Student: The target is a transposase from Gluconacetobacter: MTPWRCWHELHASRGGLTEGLGAGMGKQKIFSRPVGLAVNEIDAWCRNQDLGPRQSRFVRHLVIVMDRAYLTIRAQQISEELRVFFS

The starting antibody Fv, numbered sequentially along each chain, is: VH: QVQLVETGGGLVQPGGSLRLSCEASEITLSNKAATWVRQAPGKGLEWVSLILKDDDTNLSDSLKGRFTVSRDNSKNTMNLEMNSLRAGDTAVYYCARLTYEGGIYKEVWGQGTTVTVSS VL: AIQLTQSPSSLSASVGDRVTITCQATHDILINLNWYQQKPGKAPKLLIYDASKLQTGVPSRFSGSGFGTTFTFTISSLQPEDIATYFCHQDYSLPSIFGPGTKVEIK

The two are predicted to dock like this:
Amino acid sequence: MTPWRCWHELHASRGGLTEGLGAGMGKQKIFSRPVGLAVNEIDAWCRNQDLGPRQSRFVRHLVIVMDRAYLTIRAQQISEELRVFFS
Amino acid sequence: QVQLVETGGGLVQPGGSLRLSCEASEITLSNKAATWVRQAPGKGLEWVSLILKDDDTNLSDSLKGRFTVSRDNSKNTMNLEMNSLRAGDTAVYYCARLTYEGGIYKEVWGQGTTVTVSS
Amino acid sequence: AIQLTQSPSSLSASVGDRVTITCQATHDILINLNWYQQKPGKAPKLLIYDASKLQTGVPSRFSGSGFGTTFTFTISSLQPEDIATYFCHQDYSLPSIFGPGTKVEIK
């Protein structure tokens, strides 16, 4: 529960990187790719919850695992969009 | 059975021109993405150009102004016009058809045609 | 423009060995990294696309992984027919770029 709450709260404020990719003749795909959660933001969240060192390391580990899964799913979605756009 | 065949390679002097053709049989090039990729002797692979299913084209920046890619759907071909050829353009030129349908990516490649630019 | 490097540039291994090749990109390309095999005098053959997806008809001893800027290609048990040059390739953005290649030989 605590790692999920941490991930969810940081995810709600996650930034993205907006990119445009061109295929020539002015054709361009605008998309937003995900930016991974920063370890320092996870650690700050744990400090604000008054977690001890062991609990903070546990939360950081699990949030990183959750974030990797999210980033992988988003990358698969973006790859499909790019393959459709560049086909 | 060979599905893509490149033709038009040969020996040419610097500054010369060649037209390469990629002809498809038993598969279509119409409304499909296709690419030219080249390989200099003993070197790696280099992307040359892409033509999209809607005929939008892209070329490598270093080749713009000298090379042009086009498609002739009536002949089921893709062409590469090469002008102002240089020694650095000496390579085997491959064509390939790219498809992404039903979540599955596929490629069909030709066997290549050789271009030699030499005085 | 995005550039790719590969390591090692060449390697020699015995039949049955595990072989690992690394590809590095100068920019984050998410999972848009493909792996090709090329035998002398032949066209390139796609083995892996989207970092880890095995192309139809490719033996399961081939695998890929990675995200962002660092990618690996693995042959779990090298076979004699795997003698070739292996290229990584990015198609996240145009121009698409091939890596310099890794030559794999049987010792």

Tutor: All structures and binding effects here are computed predictions, not measurements.

Student: What happens in the first step, heavy-chain A33I in CDR-H1 with T57V in CDR-H2?

Tutor: Predicted binding is greatly reduced. Heavy-chain Ala33 rests against target Ser87, while Thr57 only grazes target Ala23 and Gly24. The variant cannot be placed confidently, so contacts offer no explanation. The starting design remains the current lead.

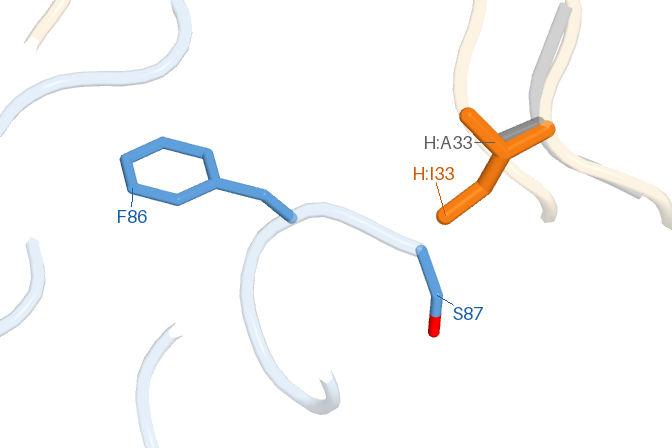
Heavy-chain A33I overlaid on the earlier pose near target Phe86 and Ser87, with the old side chain gray, the new orange and target residues blue. These views use one predicted model apiece and draw its polar contacts as dashes; some don't hold up in repeat predictions, and the text doesn't count them.

Student: And heavy-chain K53S in CDR-H2 with light-chain S96W in CDR-L3?

Tutor: This ranks higher and becomes the current lead. Heavy-chain Lys53 contacted target Ser87; serine keeps touching it and hydrogen-bonds to the target's Phe85 backbone. Light-chain Ser96 had no stable contact, whereas tryptophan reaches target Phe86. A broad ring plausibly suits that aromatic neighbor, though neither mutation is tested alone here.

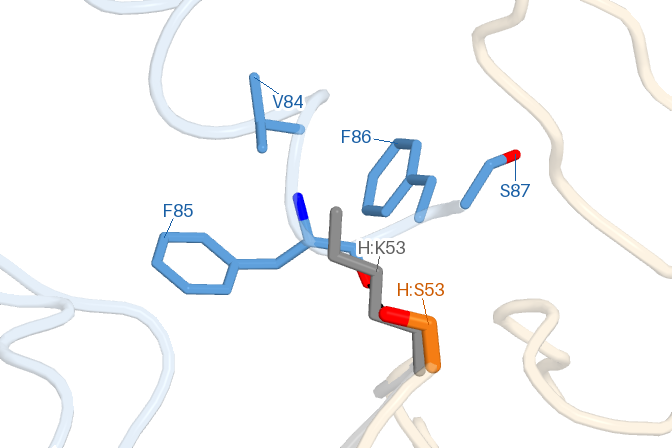
Heavy-chain K53S by target Val84 through Ser87, with the old binder overlaid on the new pose.

Student: What about heavy-chain A33S?

Tutor: Computed binding goes up, and the serine is kept. In the current lead, heavy-chain Ala33 lies against target Phe86, with a hydrogen bond between their backbones. Serine also packs there and bonds to that backbone, probably benefiting from a hydroxyl that adds little bulk. Heavy-chain Leu98 also gains contact with target Arg83.

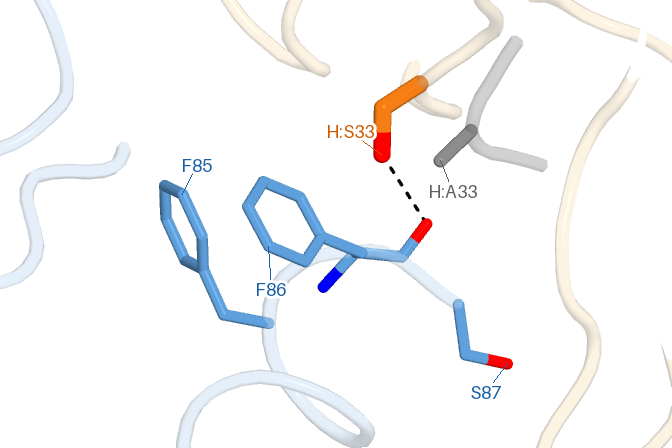
Heavy-chain A33S beside target Phe85, Phe86 and Ser87.

Student: How does heavy-chain S33T fare with L52F in CDR-H2?

Tutor: It ranks far lower, so both are dropped. Threonine preserves the serine's contacts with target Phe86. Heavy-chain Leu52 touched target Leu21 and Phe86; phenylalanine gives up Leu21 and adds Ala23, Lys27 and Phe85 as the binder shifts. Extra bulk at either position may be responsible.

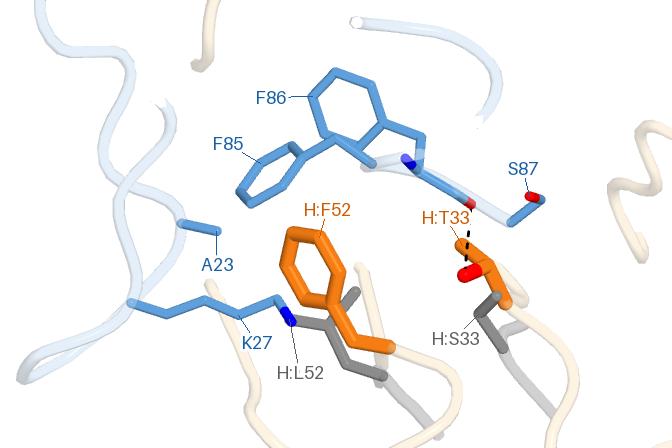
Heavy-chain L52F and S33T near target Ala23, Lys27, Phe85 and Phe86, with the old binder overlaid on the new pose.

Student: Suppose lysine returns, with heavy-chain S53K?

Tutor: That is predicted to diminish binding, so serine stays. It only brushed target Lys27, while lysine hydrogen-bonds to the backbone of target Val84 and Ser87. But the binder moves, and heavy-chain Ser33 and Leu52 lose their packing on target Phe86 and Leu21, respectively, which may outweigh the new bonds.

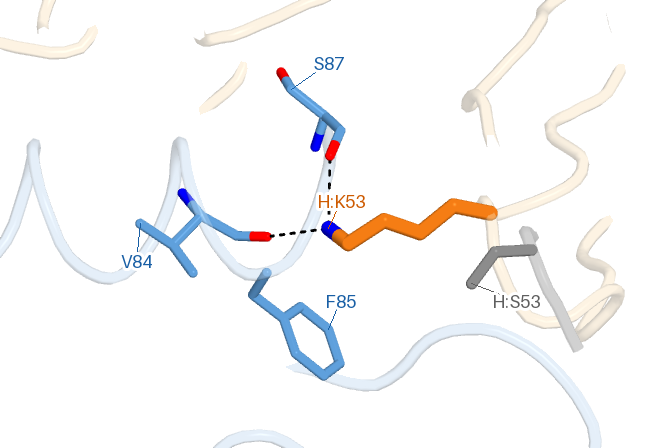
Heavy-chain S53K near target Val84, Phe85 and Ser87, with the old binder overlaid on the new pose.

Student: What does heavy-chain S33M do?

Tutor: Computed binding goes down sharply, and the mutation is discarded. Serine fitted against target Phe86, but methionine yields no reliable pose. Together with the isoleucine and threonine variants, this suggests room for only a very small side chain.

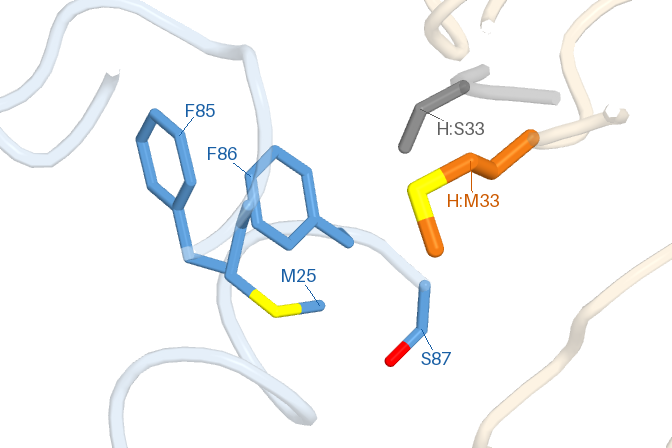
Heavy-chain S33M with target Met25, Phe85, Phe86 and Ser87.

Student: And heavy-chain T99S, in CDR-H3?

Tutor: It is predicted to be deleterious, so threonine stays. Both side chains scarcely reach target Ser87, so their contacts don't explain the result. The pose does change, with heavy-chain Ser33 packing against target Ser87 instead of Phe86.

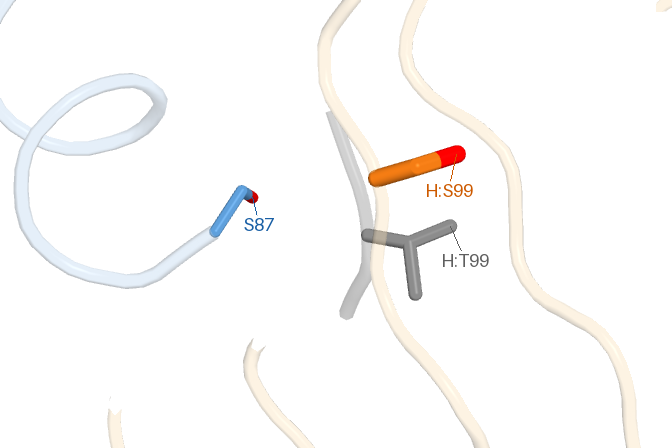
Heavy-chain T99S near target Ser87.

Student: What about heavy-chain S53K and L98I, in CDR-H2 and CDR-H3, with light-chain N32T in CDR-L1?

Tutor: Predicted binding is improved, and all three enter the current lead. Heavy-chain Lys53 now bonds through its backbone to target Gln28, where serine only skimmed Lys27. Heavy-chain Leu98 touched target Arg83, Phe86 and Ser87; isoleucine keeps just Phe86. Light-chain Thr32 gives up asparagine's hydrogen bond to target Ser79. Meanwhile, heavy-chain Leu50 gains target Phe86, and Leu52 trades it for Gln28 and Phe85. No mutation can take sole credit, but since S53K alone ranked lower, its effect seems to depend on context.

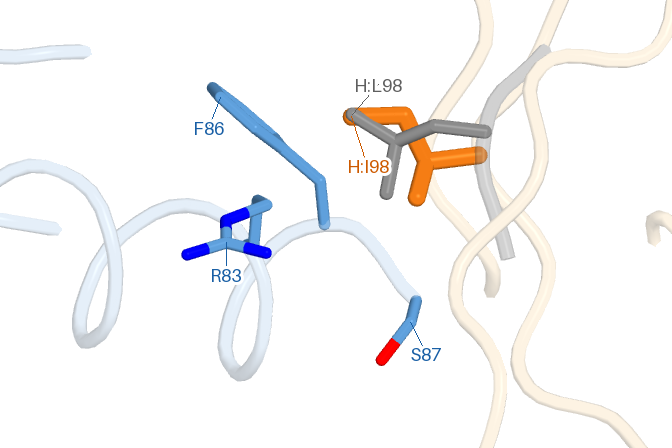
Heavy-chain L98I beside target Arg83, Phe86 and Ser87.

Student: Next, heavy-chain D54S in CDR-H2 with light-chain L94D in CDR-L3?

Tutor: The pair ranks much lower and is dropped. Heavy-chain position 54 hardly meets the target either way. Light-chain Leu94 packed against target Leu21, whereas aspartate merely brushes Gly22 in a shifted pose. A charged group is probably a poor substitute in that hydrophobic contact.

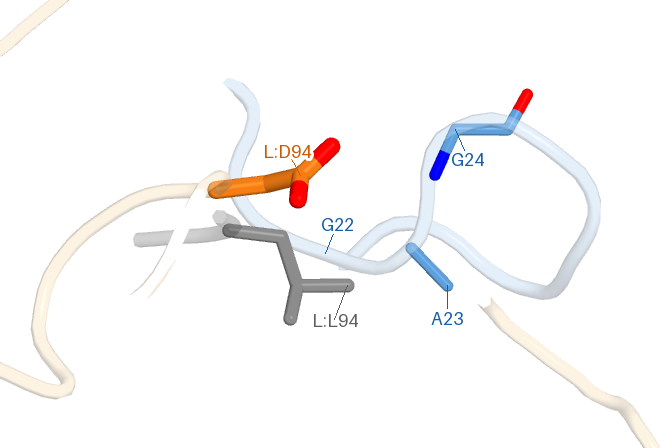
Light-chain L94D near target Gly22, Ala23 and Gly24, with the old binder overlaid on the new pose.

Student: How about heavy-chain T57L and Y105K, the latter in CDR-H3, with light-chain I31L in CDR-L1?

Tutor: Computed binding goes down steeply, and none is kept. Heavy-chain Leu57 loses threonine's backbone bond to target Ala23. Heavy-chain Tyr105 covered target Arg83, Val84 and Ser87; lysine touches only Arg83, bringing two positive charges together. Light-chain Leu31 keeps target Ala75 and Gln76 but trades Thr72 for a backbone bond to Ser79. Repulsion may contribute, although the binder also moves.

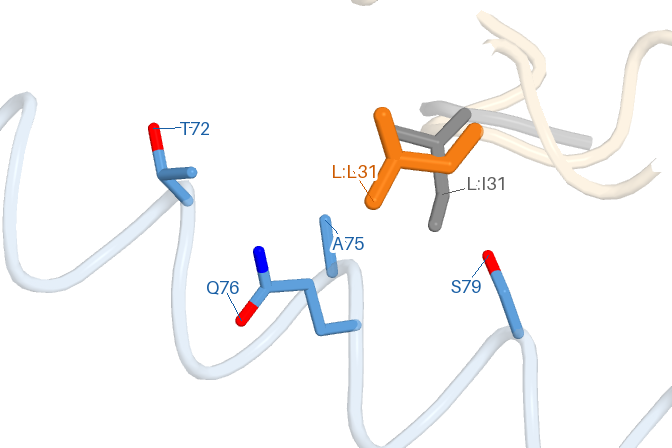
Light-chain I31L by target Thr72, Ala75, Gln76 and Ser79, with the old binder overlaid on the new pose.

Student: And heavy-chain R97K and Y105R, both in CDR-H3, with light-chain L94G?

Tutor: Predicted binding is again strongly reduced, leaving the current lead in place. Heavy-chain Arg97 only grazed target Phe86 and Ser87, and neither Lys97 nor Arg105 holds a lasting contact in the altered pose. Light-chain Gly94 has no side chain to offer target Leu21. Losing the tyrosine and leucine packing is a likely cost.

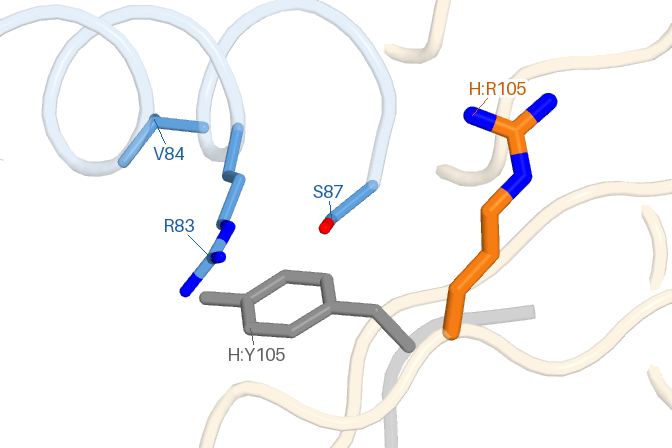
Heavy-chain Y105R near target Arg83, Val84 and Ser87.

Student: What comes of heavy-chain D56T in CDR-H2 with light-chain T32Y?

Tutor: They are predicted to be highly deleterious together and are set aside. Heavy-chain Asp56 lay against target Gly22 and hydrogen-bonded to the Ala23 backbone; threonine does neither. Light-chain Thr32 barely reached target Arg33, while tyrosine packs against Arg33, Ala75 and Ser79 and bonds to the Ala75 backbone. The binder shifts, and those gains apparently cannot replace its hold on the target loop.

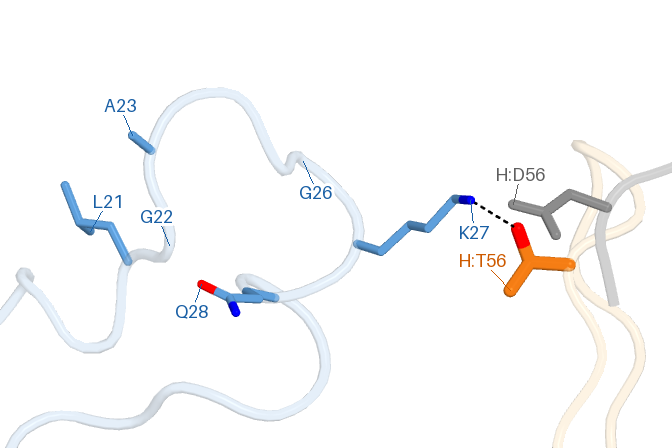
Heavy-chain D56T beside target Leu21, Gly22, Ala23 and Lys27.

Student: What about light-chain I31F with Y92L in CDR-L3?

Tutor: This ranks far lower and is not adopted. Light-chain Phe31 touches the same target residues as isoleucine: Thr72, Ala75 and Gln76. Light-chain Tyr92 packed against target Arg33 and bonded to it through the backbone; leucine instead meets target Leu21 and Leu82 as the pose changes. An aromatic ring may suit arginine's flat, charged group better.

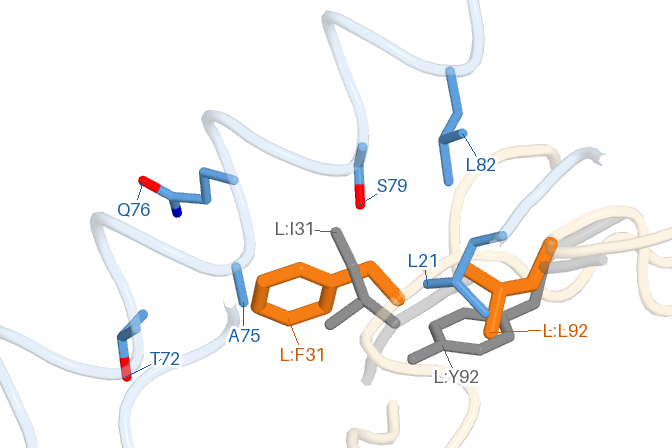
Light-chain I31F and Y92L near target Leu21, Thr72, Ala75, Gln76 and Leu82, with the old binder overlaid on the new pose.

Student: And heavy-chain Y105I with light-chain D50N, in CDR-L2, and Y92Q?

Tutor: The set is predicted to diminish binding greatly, so the current lead stands. Heavy-chain Ile105 retains only target Arg83 of tyrosine's partners. Light-chain Asp50 hydrogen-bonded to target Ser79, while asparagine bonds to Arg83. Light-chain Gln92 hydrogen-bonds to target Arg33 but packs against Leu21 and Leu82 instead. With two rings and a charge removed and the binder displaced, the causes cannot be separated.

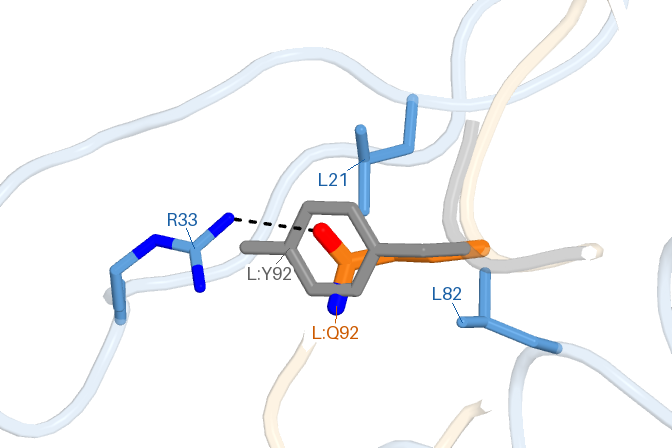
Light-chain Y92Q near target Leu21, Arg33 and Leu82, with the old binder overlaid on the new pose.

Student: What does light-chain D50H do?

Tutor: Computed binding goes down substantially, so aspartate stays. Histidine keeps the hydrogen bond to target Ser79 and adds packing against Gln76 and Ser79, but heavy-chain Leu52 loses target Leu21 and Gln28. Since asparagine also featured in a much lower-ranked variant, negative charge near target Arg83 may matter.

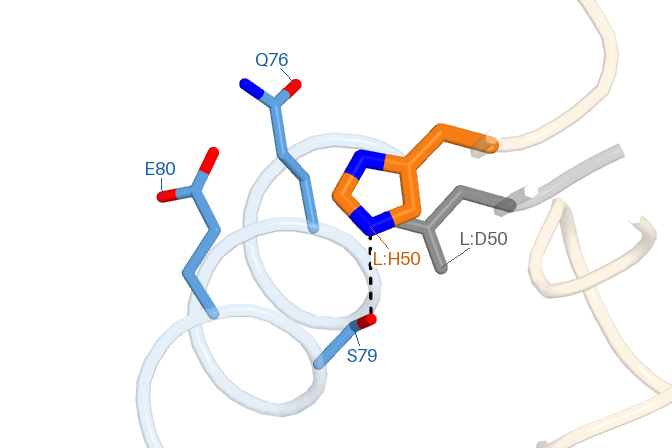
Light-chain D50H beside target Gln76, Ser79 and Glu80.

Student: Which design is best overall?

Tutor: The one from step eight, which ranks far above the start and has a confidently predicted interface. It carries heavy-chain A33S and L98I and light-chain N32T and S96W, with heavy-chain Lys53 restored: VH: QVQLVETGGGLVQPGGSLRLSCEASEITLSNKSATWVRQAPGKGLEWVSLILKDDDTNLSDSLKGRFTVSRDNSKNTMNLEMNSLRAGDTAVYYCARITYEGGIYKEVWGQGTTVTVSS VL: AIQLTQSPSSLSASVGDRVTITCQATHDILITLNWYQQKPGKAPKLLIYDASKLQTGVPSRFSGSGFGTTFTFTISSLQPEDIATYFCHQDYSLPWIFGPGTKVEIK

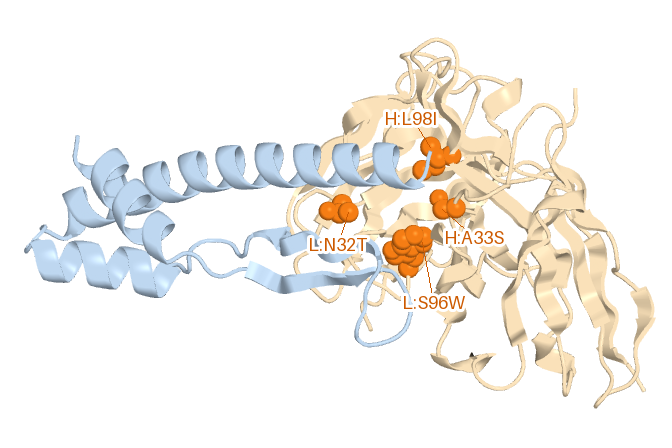
The final complex, with the target pale blue, the binder pale orange and side chains that differ from the start as orange spheres.

Student: So what does this target want from a binder?

Tutor: The predictions favor surrounding target Phe86 with hydrophobic side chains, namely heavy-chain Leu50 and Ile98 and light-chain Trp96, plus a small serine at heavy-chain 33. They favor leucines at heavy-chain 52 and light-chain 94 against target Leu21, and heavy-chain Asp56, Thr57 and Asn58 hydrogen-bonding to the target's Gly22–Ala23 backbone. Along the target helix, light-chain Leu30, Ile31 and Phe67 supply nonpolar packing, and Asp50 meets target Ser79. Tyrosines appear preferred at heavy-chain 105 and light-chain 92, against target Arg83 and Arg33, though that evidence comes from combined mutations.

They disfavor bulk at heavy-chain 33, positive charge at heavy-chain 105, loss of the light-chain Asp50 charge or Leu94 packing, and new contacts that come at the cost of the hold on target Leu21.